# Designing a minibinder against a DUF6841 domain-containing protein

The target is a DUF6841 domain-containing protein from Alphaproteobacteria.

Target sequence: MDLTQTLTAFYRDYITAWNAREFDRLAGFFDEPCMVATPDGAQSFASLADYQARQRQSFAAYEARGYSHTAVGELAVTPFGPGLALMDAPDVRRMHRDGSIMERRTAHYMLRLTPDGWRFVLVASYIIA

Starting binder sequence: MSKSKLVFDLANGRIYLSDSPDHPLAEFDPSKAVEDAPDNARAFGKSLLKDVGLEVVVTDSDR

Predicted complex (target, then binder):
């Protein structure tokens, strides 16, 4: 299976786990350390427990706004090295329970292959609409 | 409010935040990176700077 097919499947599984609110499974998509960047700043996480706590906070904030689920479009995968890849997700949509789009985002990722499989190590995203 | 930079130190096979160099996000054998890795890192860095204001530094020669 080529790298693009592999990482696209990985990302779709990640979105499935996010939409299912499976926080323990979600932590397993990331490695230590990992980093999140938005226009408001960048933060690194030395532990997945700390990262899971931040994911729960983000989810609670979305739920307070009527969030239902995330829908994603096509991805672009760029190989970088042995077990290292970059990924762009230009069309990430947070959907409201009423069927409208709450926000649209673009996201950029870096991933590395660990002994247990691929993992995110960087997520950079911003709201485009 | 110091500005962190994301460093792609391709000569040494390390990718890290400038304020956390002892805890790299990734390490790899630099002799096995794809031929286009410096260009790919620079394009990724351009996107990160544009979209989230994160400065990216790419070093692809060992001095």
């Amino acid at each position: 299976m080529d790298l693009t097919q592999t990482l696209t499947a990985f990302y779709r599984d990640y979105i499935t786990a996010w939409n299912a609110r499976e926080f323990d499974r979600l932590a397993g998509f990331f490695d230590e350390p990992c980093m999140v960047a938005t226009p408001d700043g960048a933060q690194s996480f030395a532990s997945l427990a700390d990262y899971q706590a931040r994911q729960r906070q983000s989810f609670a904030a979305y739920e307070a706004r009527g969030y239902s689920h995330t829908a994603v479009g096509e991805l672009a995968v760029t190989p970088f090295g042995p077990g290292l890849a970059l990924m762009d997700a230009p069309d990430v949509r947070r959907m409201h329970r009423d069927g409208s789009i709450m926000e649209r985002r673009t996201a950029h990722y870096m991933l590395r292959l660990t002994p247990d499989g691929w993992r995110f190590v960087l997520v950079a995203s911003y709201i485009i609409a | 409010m110091s500005k962190s930079k994301l460093v792609f130190d391709l000569a040494n096979g390390r990718i890290y935040l400038s304020d956390s160099p002892d805890h790299p996000l990734a390490e790899f054998d630099p002799s096995k990176a794809v031929e286009d890795a410096p260009d790919n890192a620079r394009a990724f860095g351009k996107s990160l700077l544009k979209d989230v204001g994160l400065e990216v530094v790419v070093t692809d020669s060992d001095r």

All structures and shifts in binding described here are computed, and none has been checked by experiment.

## Trial 1

What's the verdict on p.Phe8Ile + p.Ile15Phe in the starting binder?

Unfavorable, with weaker predicted binding. Binder Phe8 rests against target Phe80 and Met110, whereas isoleucine only grazes Phe80. The new Phe15 keeps the contact with Met110 and adds target Phe80 and Leu84, but binder Leu25, Phe28 and Phe44 each lose a contact. Moving the ring seems to disturb the surrounding packing, and the starting design remains the current lead.

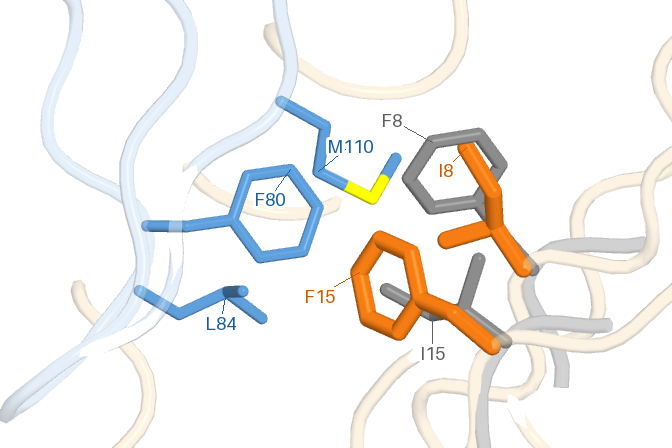
Changes p.Phe8Ile + p.Ile15Phe beside target Phe80, Leu84 and Met110, with old side chains gray, new ones orange and target residues blue. These views use one predicted model apiece and draw its polar contacts as dashes; some don't hold up in repeat predictions, and the text doesn't count them.

## Trial 2

What's the binding verdict on p.His23Arg?

Indifferent: no real change is predicted. In a binder loop, histidine brushes target Pro33, while arginine lies against target Ala46. That exchange apparently adds little, and it is not kept.

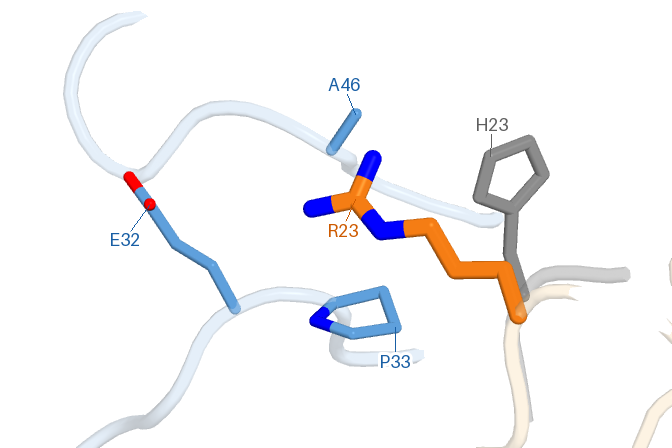
Change p.His23Arg near target Glu32, Pro33 and Ala46.

## Trial 3

Does p.Ser20Lys + p.Ser47Lys weaken the interaction between binder and target?

No, the modelled interaction tightens. Both serines hardly reach the target. Lys20, in a binder loop, hydrogen-bonds to target Ser44, while Lys47, on the helix, packs against target His108 and forms a salt bridge with Asp88. The longer, positive side chains probably help by reaching polar partners, though their contributions cannot be separated. Both are carried forward in the current lead.

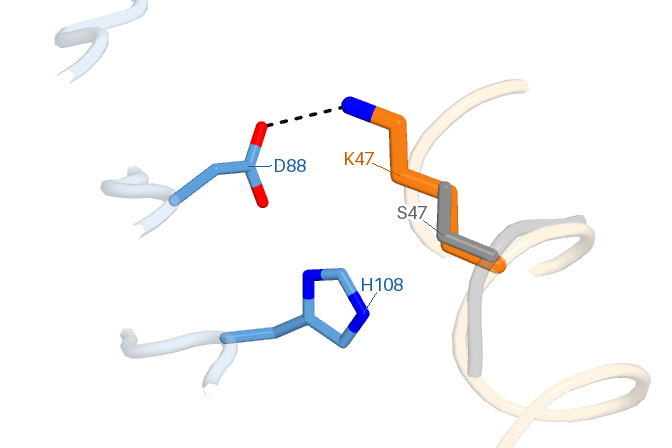
Change p.Ser47Lys beside target Asp88 and His108.

## Trial 4

What does p.Leu17Tyr + p.Phe44Gln do to binding?

It greatly weakens predicted binding, and the variant cannot be placed reliably on the target. In the current lead, binder Leu17, on the second strand, meets target Met35, and Phe44, on the helix, sits against target Leu86, His108, Tyr109 and Leu122. Polar glutamine may suit that largely hydrophobic patch poorly, or tyrosine may crowd Met35. Neither change is kept.

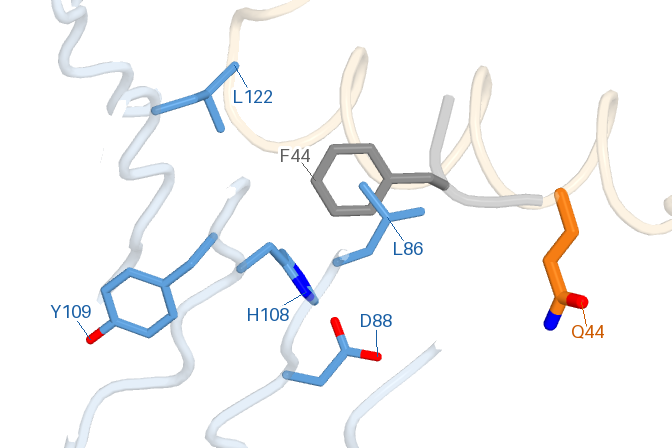
Change p.Phe44Gln, overlaid on the earlier pose, with target Leu86, Asp88, His108, Tyr109 and Leu122.

## Trial 5

After p.Glu35Pro, does the binder hold the target more or less tightly?

Apparently neither; predicted binding looks unchanged. Neither glutamate nor proline makes lasting contact with the target from this binder loop, which probably explains the tolerance. The current lead stands.

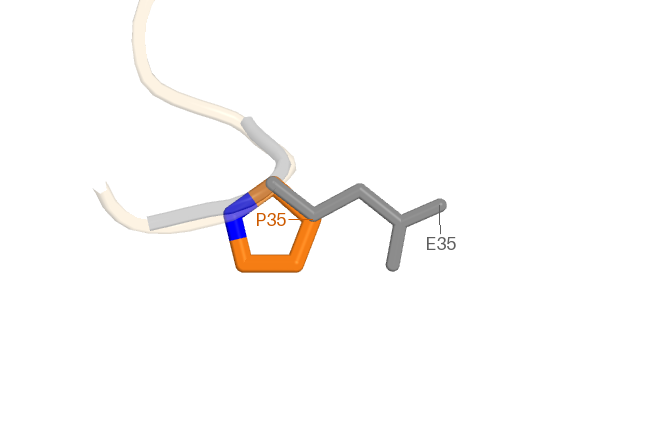
Change p.Glu35Pro, with no target residue close enough to draw.

## Trial 6

Does p.Ala26Ser + p.Phe44His make this a better or a worse binder?

A much worse binder, by prediction. On the binder's third strand, Ser26 skims target Leu84 and Arg112 just as alanine does. His44, however, keeps only target Leu86, losing His108, Tyr109 and Leu122, and binder Leu6 also leaves Leu122. Together with trial 4, this suggests that position 44 needs a large nonpolar side chain, although neither trial isolates it. The pair is dropped.

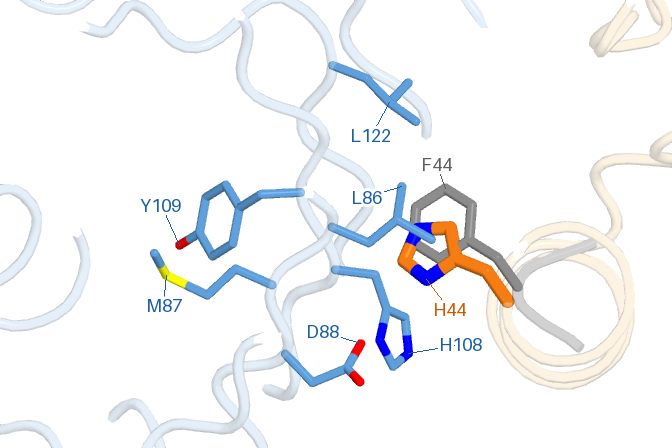
Change p.Phe44His among target Leu86, His108, Tyr109 and Leu122.

## Trial 7

What's the verdict on p.Ile15Thr + p.Ala37Val?

Unfavorable: binding is expected to weaken. Binder strand position 15 still touches target Met110, and helix position 37 still touches target Phe80, though binder Val34 loses target Pro79. The contacts explain little; threonine's polarity or valine's extra bulk could be responsible. The current lead is unchanged.

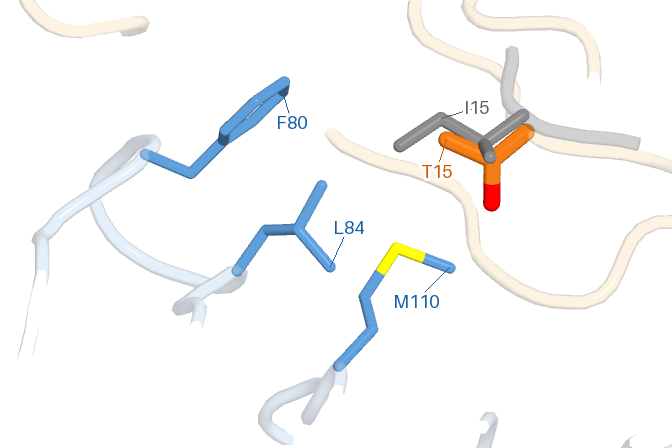
Change p.Ile15Thr near target Phe80, Leu84 and Met110.

## Trial 8

What's the binding verdict on p.Pro24Arg + p.Leu48Ser?

Unfavorable: much weaker predicted binding. Binder loop position 24 only brushes target Pro33 either way. On the helix, Leu48 packs against target His108, and serine adds hydrogen bonds to His108 and Asp88. Yet binder Leu6 loses target Leu122, Phe44 loses target Tyr109, and Asp51 loses its hydrogen bond to His108. The new bonds seem a poor substitute for leucine's bulk, though removing proline may also matter. Both changes are discarded.

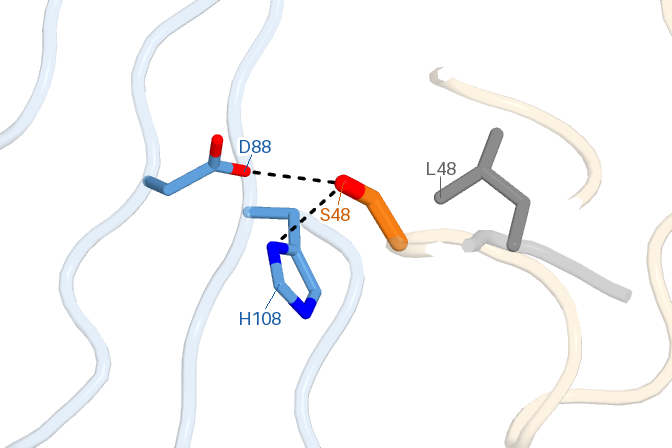
Change p.Leu48Ser beside target Asp88 and His108, with the old binder overlaid on the new pose.

## Trial 9

Does p.Leu6Glu + p.Leu48Ala weaken the interaction?

Yes, the predicted interaction weakens sharply, and no dependable bound arrangement emerges. Binder Leu6, on the first strand, normally meets target Leu122, and Leu48 meets target His108. Placing a charge beside a leucine and shortening a packing side chain could each be costly. The current lead keeps both leucines.

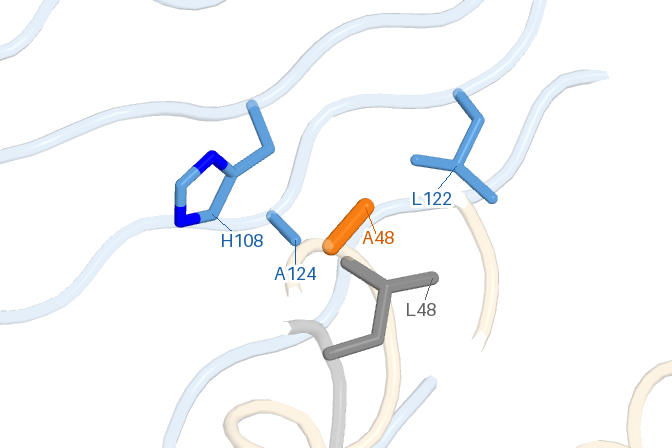
Change p.Leu48Ala, overlaid on the earlier pose, with target His108, Leu122 and Ala124.

## Trial 10

What does p.Ala33Ser + p.Asp51Leu do to binding?

It weakens modelled binding considerably. Binder loop position 33 stays in only glancing contact near target Phe80. On the helix, Leu51 packs against target His108 and Tyr126 as aspartate does, but cannot hydrogen-bond to them. Further away, binder Leu10 loses target Phe80, and Leu25 loses target Met110 and Val121. The binder may be sitting differently, but neither change can be singled out, and neither is kept.

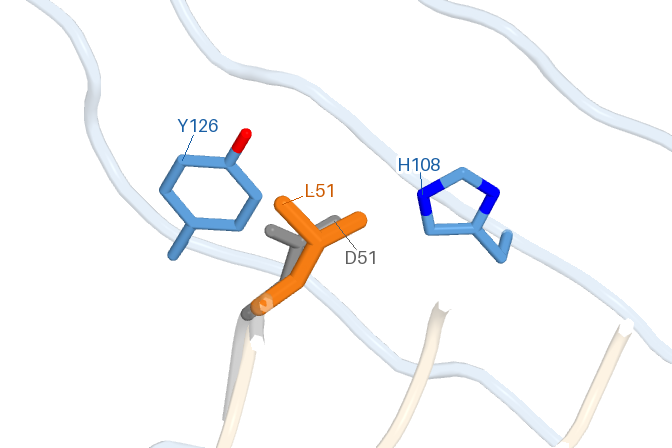
Change p.Asp51Leu beside target His108 and Tyr126.

## Trial 11

After p.Asn40Leu, does the binder hold the target more or less tightly?

Less tightly, the prediction suggests. Asn40, on the binder helix, touches target Thr78 and hydrogen-bonds to the backbone of Pro79. Leucine packs against Thr78 and Phe80 but cannot make that bond, and binder Val34 also loses Pro79. The amide probably anchors this edge of the interface, and it stays in the current lead.

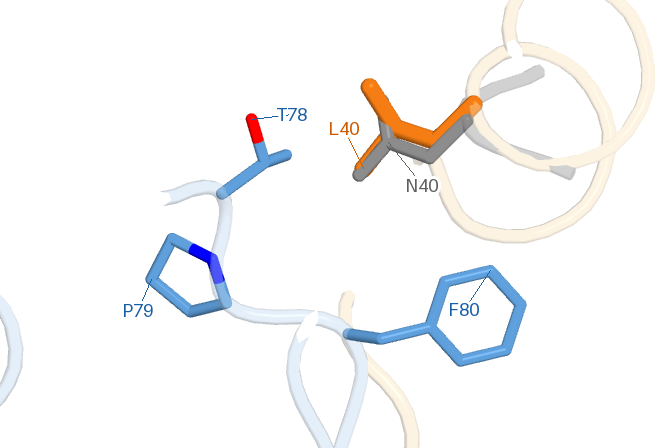
Change p.Asn40Leu beside target Thr78, Pro79 and Phe80.

## Trial 12

Does p.Lys47Arg + p.Leu54Tyr make this a better or a worse binder?

A far worse one, as computed. Binder Arg47 preserves lysine's salt bridge with target Asp88 and its contact with His108. In a binder loop, Leu54 only skims target Met35 and Ala37, whereas tyrosine presses against Met35 and Ala42. These contacts do not account for the decline. The pair is set aside.

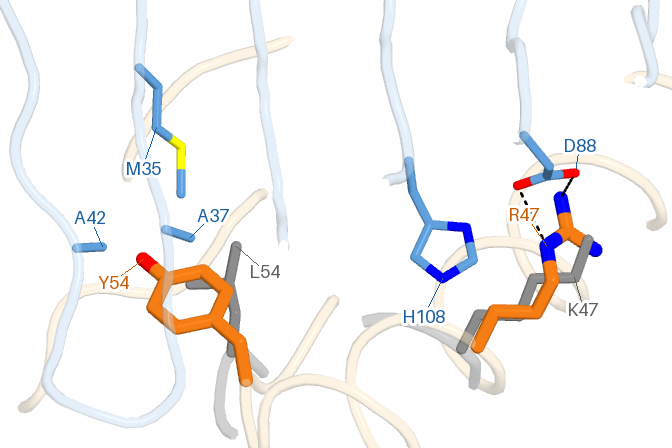
Changes p.Lys47Arg + p.Leu54Tyr with target Met35, Ala37, Ala42, Asp88 and His108.

## Trial 13

What's the verdict on p.Phe8Met + p.Ala41Ile?

Strongly unfavorable for predicted binding, with the binder's placement left uncertain. In the current lead, binder Phe8 and helix residue Ala41 both lie against target Phe80, and Phe8 also meets Met110. Losing the ring may hurt, as trial 1 also suggests, or isoleucine may not fit where alanine does. Neither is carried forward.

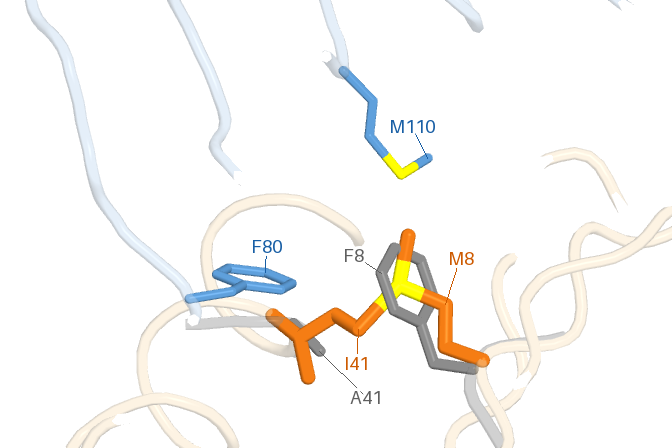
Changes p.Phe8Met + p.Ala41Ile with target Phe80 and Met110.

## Trial 14

What's the binding verdict on p.Val52Leu?

Unfavorable: predicted binding is much weaker. Val52, on the binder helix, nestles among target Ala37, Thr38, Pro39, Ala124 and Ser125. Leucine keeps all but Ser125, while binder Leu6 loses target Leu122 and Phe44 loses target Tyr109. The pocket seems sized for valine, so a longer side chain may nudge the helix outward. Valine stays.

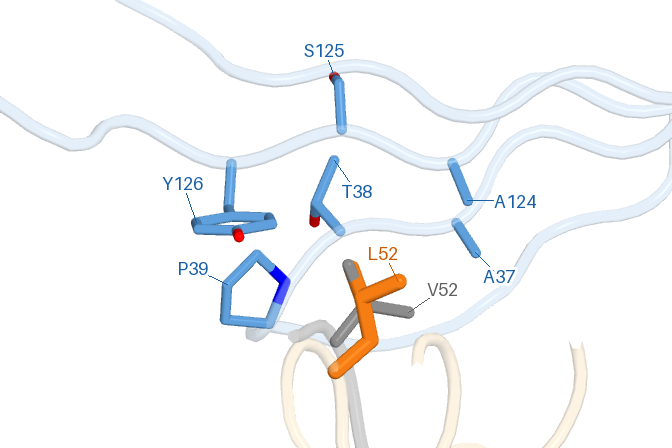
Change p.Val52Leu among target Ala37, Thr38, Pro39, Ala124, Ser125 and Tyr126.

## Trial 15

Does p.Asp51Gly weaken the interaction?

No, the interaction is predicted to tighten. Glycine gives up aspartate's hydrogen bonds to target His108 and Tyr126, and only grazes Pro39 and Tyr126. In exchange, binder Leu48 gains target Ala124 and Val52 gains Tyr126. Removing the side chain may let the helix settle closer, which the bulky leucine of trial 10 would not allow. Gly51 joins the current lead.

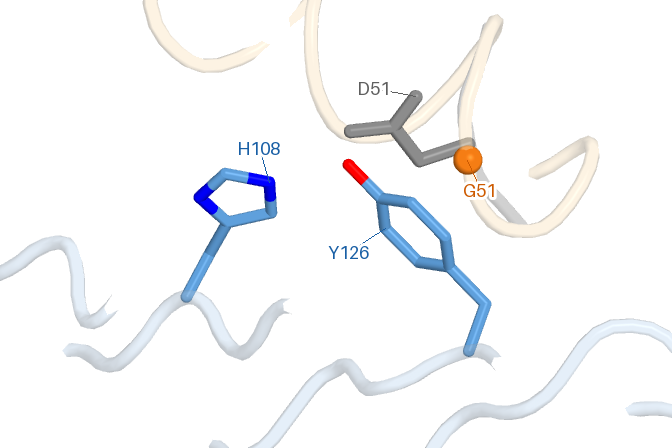
Change p.Asp51Gly beside target His108 and Tyr126.

## Trial 16

What does p.Leu6Tyr do to binding?

It weakens predicted binding severely. Tyrosine keeps leucine's contact with target Leu122 and adds Met35 and Met110, but binder Leu25 loses target Cys34, Met110 and Val121. The larger ring appears to gain its contacts by displacing a well-placed neighbor. The current lead retains Leu6.

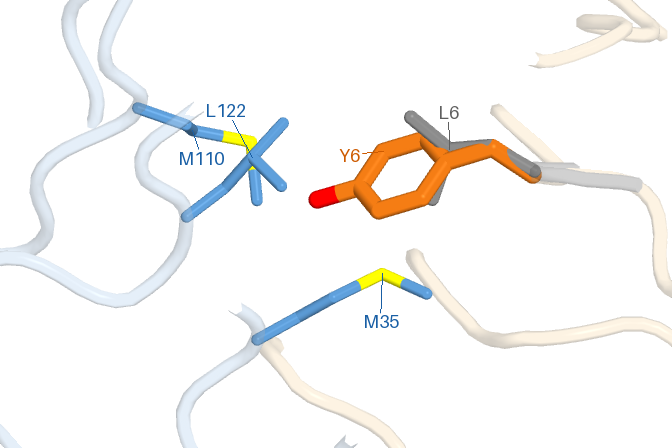
Change p.Leu6Tyr beside target Met35, Met110 and Leu122.

## What this target wants from a binder

The best design carries p.Ser20Lys + p.Ser47Lys + p.Asp51Gly. It has a confidently modelled interface and is predicted to bind far better than the starting design.

Final binder sequence: MSKSKLVFDLANGRIYLSDKPDHPLAEFDPSKAVEDAPDNARAFGKKLLKGVGLEVVVTDSDR

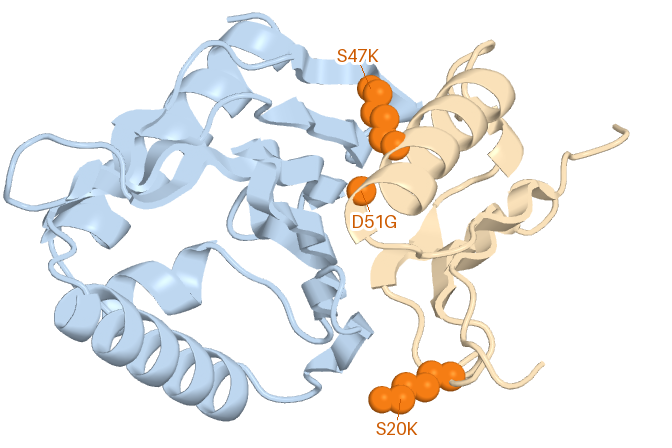
The final complex, with the target pale blue, the binder pale orange and side chains that differ from the start as orange spheres.

The predictions favor closely fitted hydrophobic packing across the target's strands. Binder Phe8 and Ile15 cover target Met110, with Phe8, Phe28, Ala37 and Ala41 gathered around target Phe80. Binder Leu6 and Phe44 meet target Leu122, Leu17 and Leu25 meet Met35, and Leu48 and Val52 meet Ala124. Aromatic rings appear best at binder positions 8 and 44, leucine at 6 and 48, and compact valine at 52, with glycine at 51 seemingly making room for its neighbors.

Around this core, the predictions favor binder Asn40 bonding to the backbone of target Pro79, and the lysines at 20 and 47, tested only together, reaching target Ser44 and Asp88. Binder loop positions 23 and 35 tolerate the replacements tried. The changes to avoid are extra bulk at binder positions 6 and 52, loss of the amide at 40 and, on the evidence of paired changes, polar or smaller side chains in the hydrophobic core.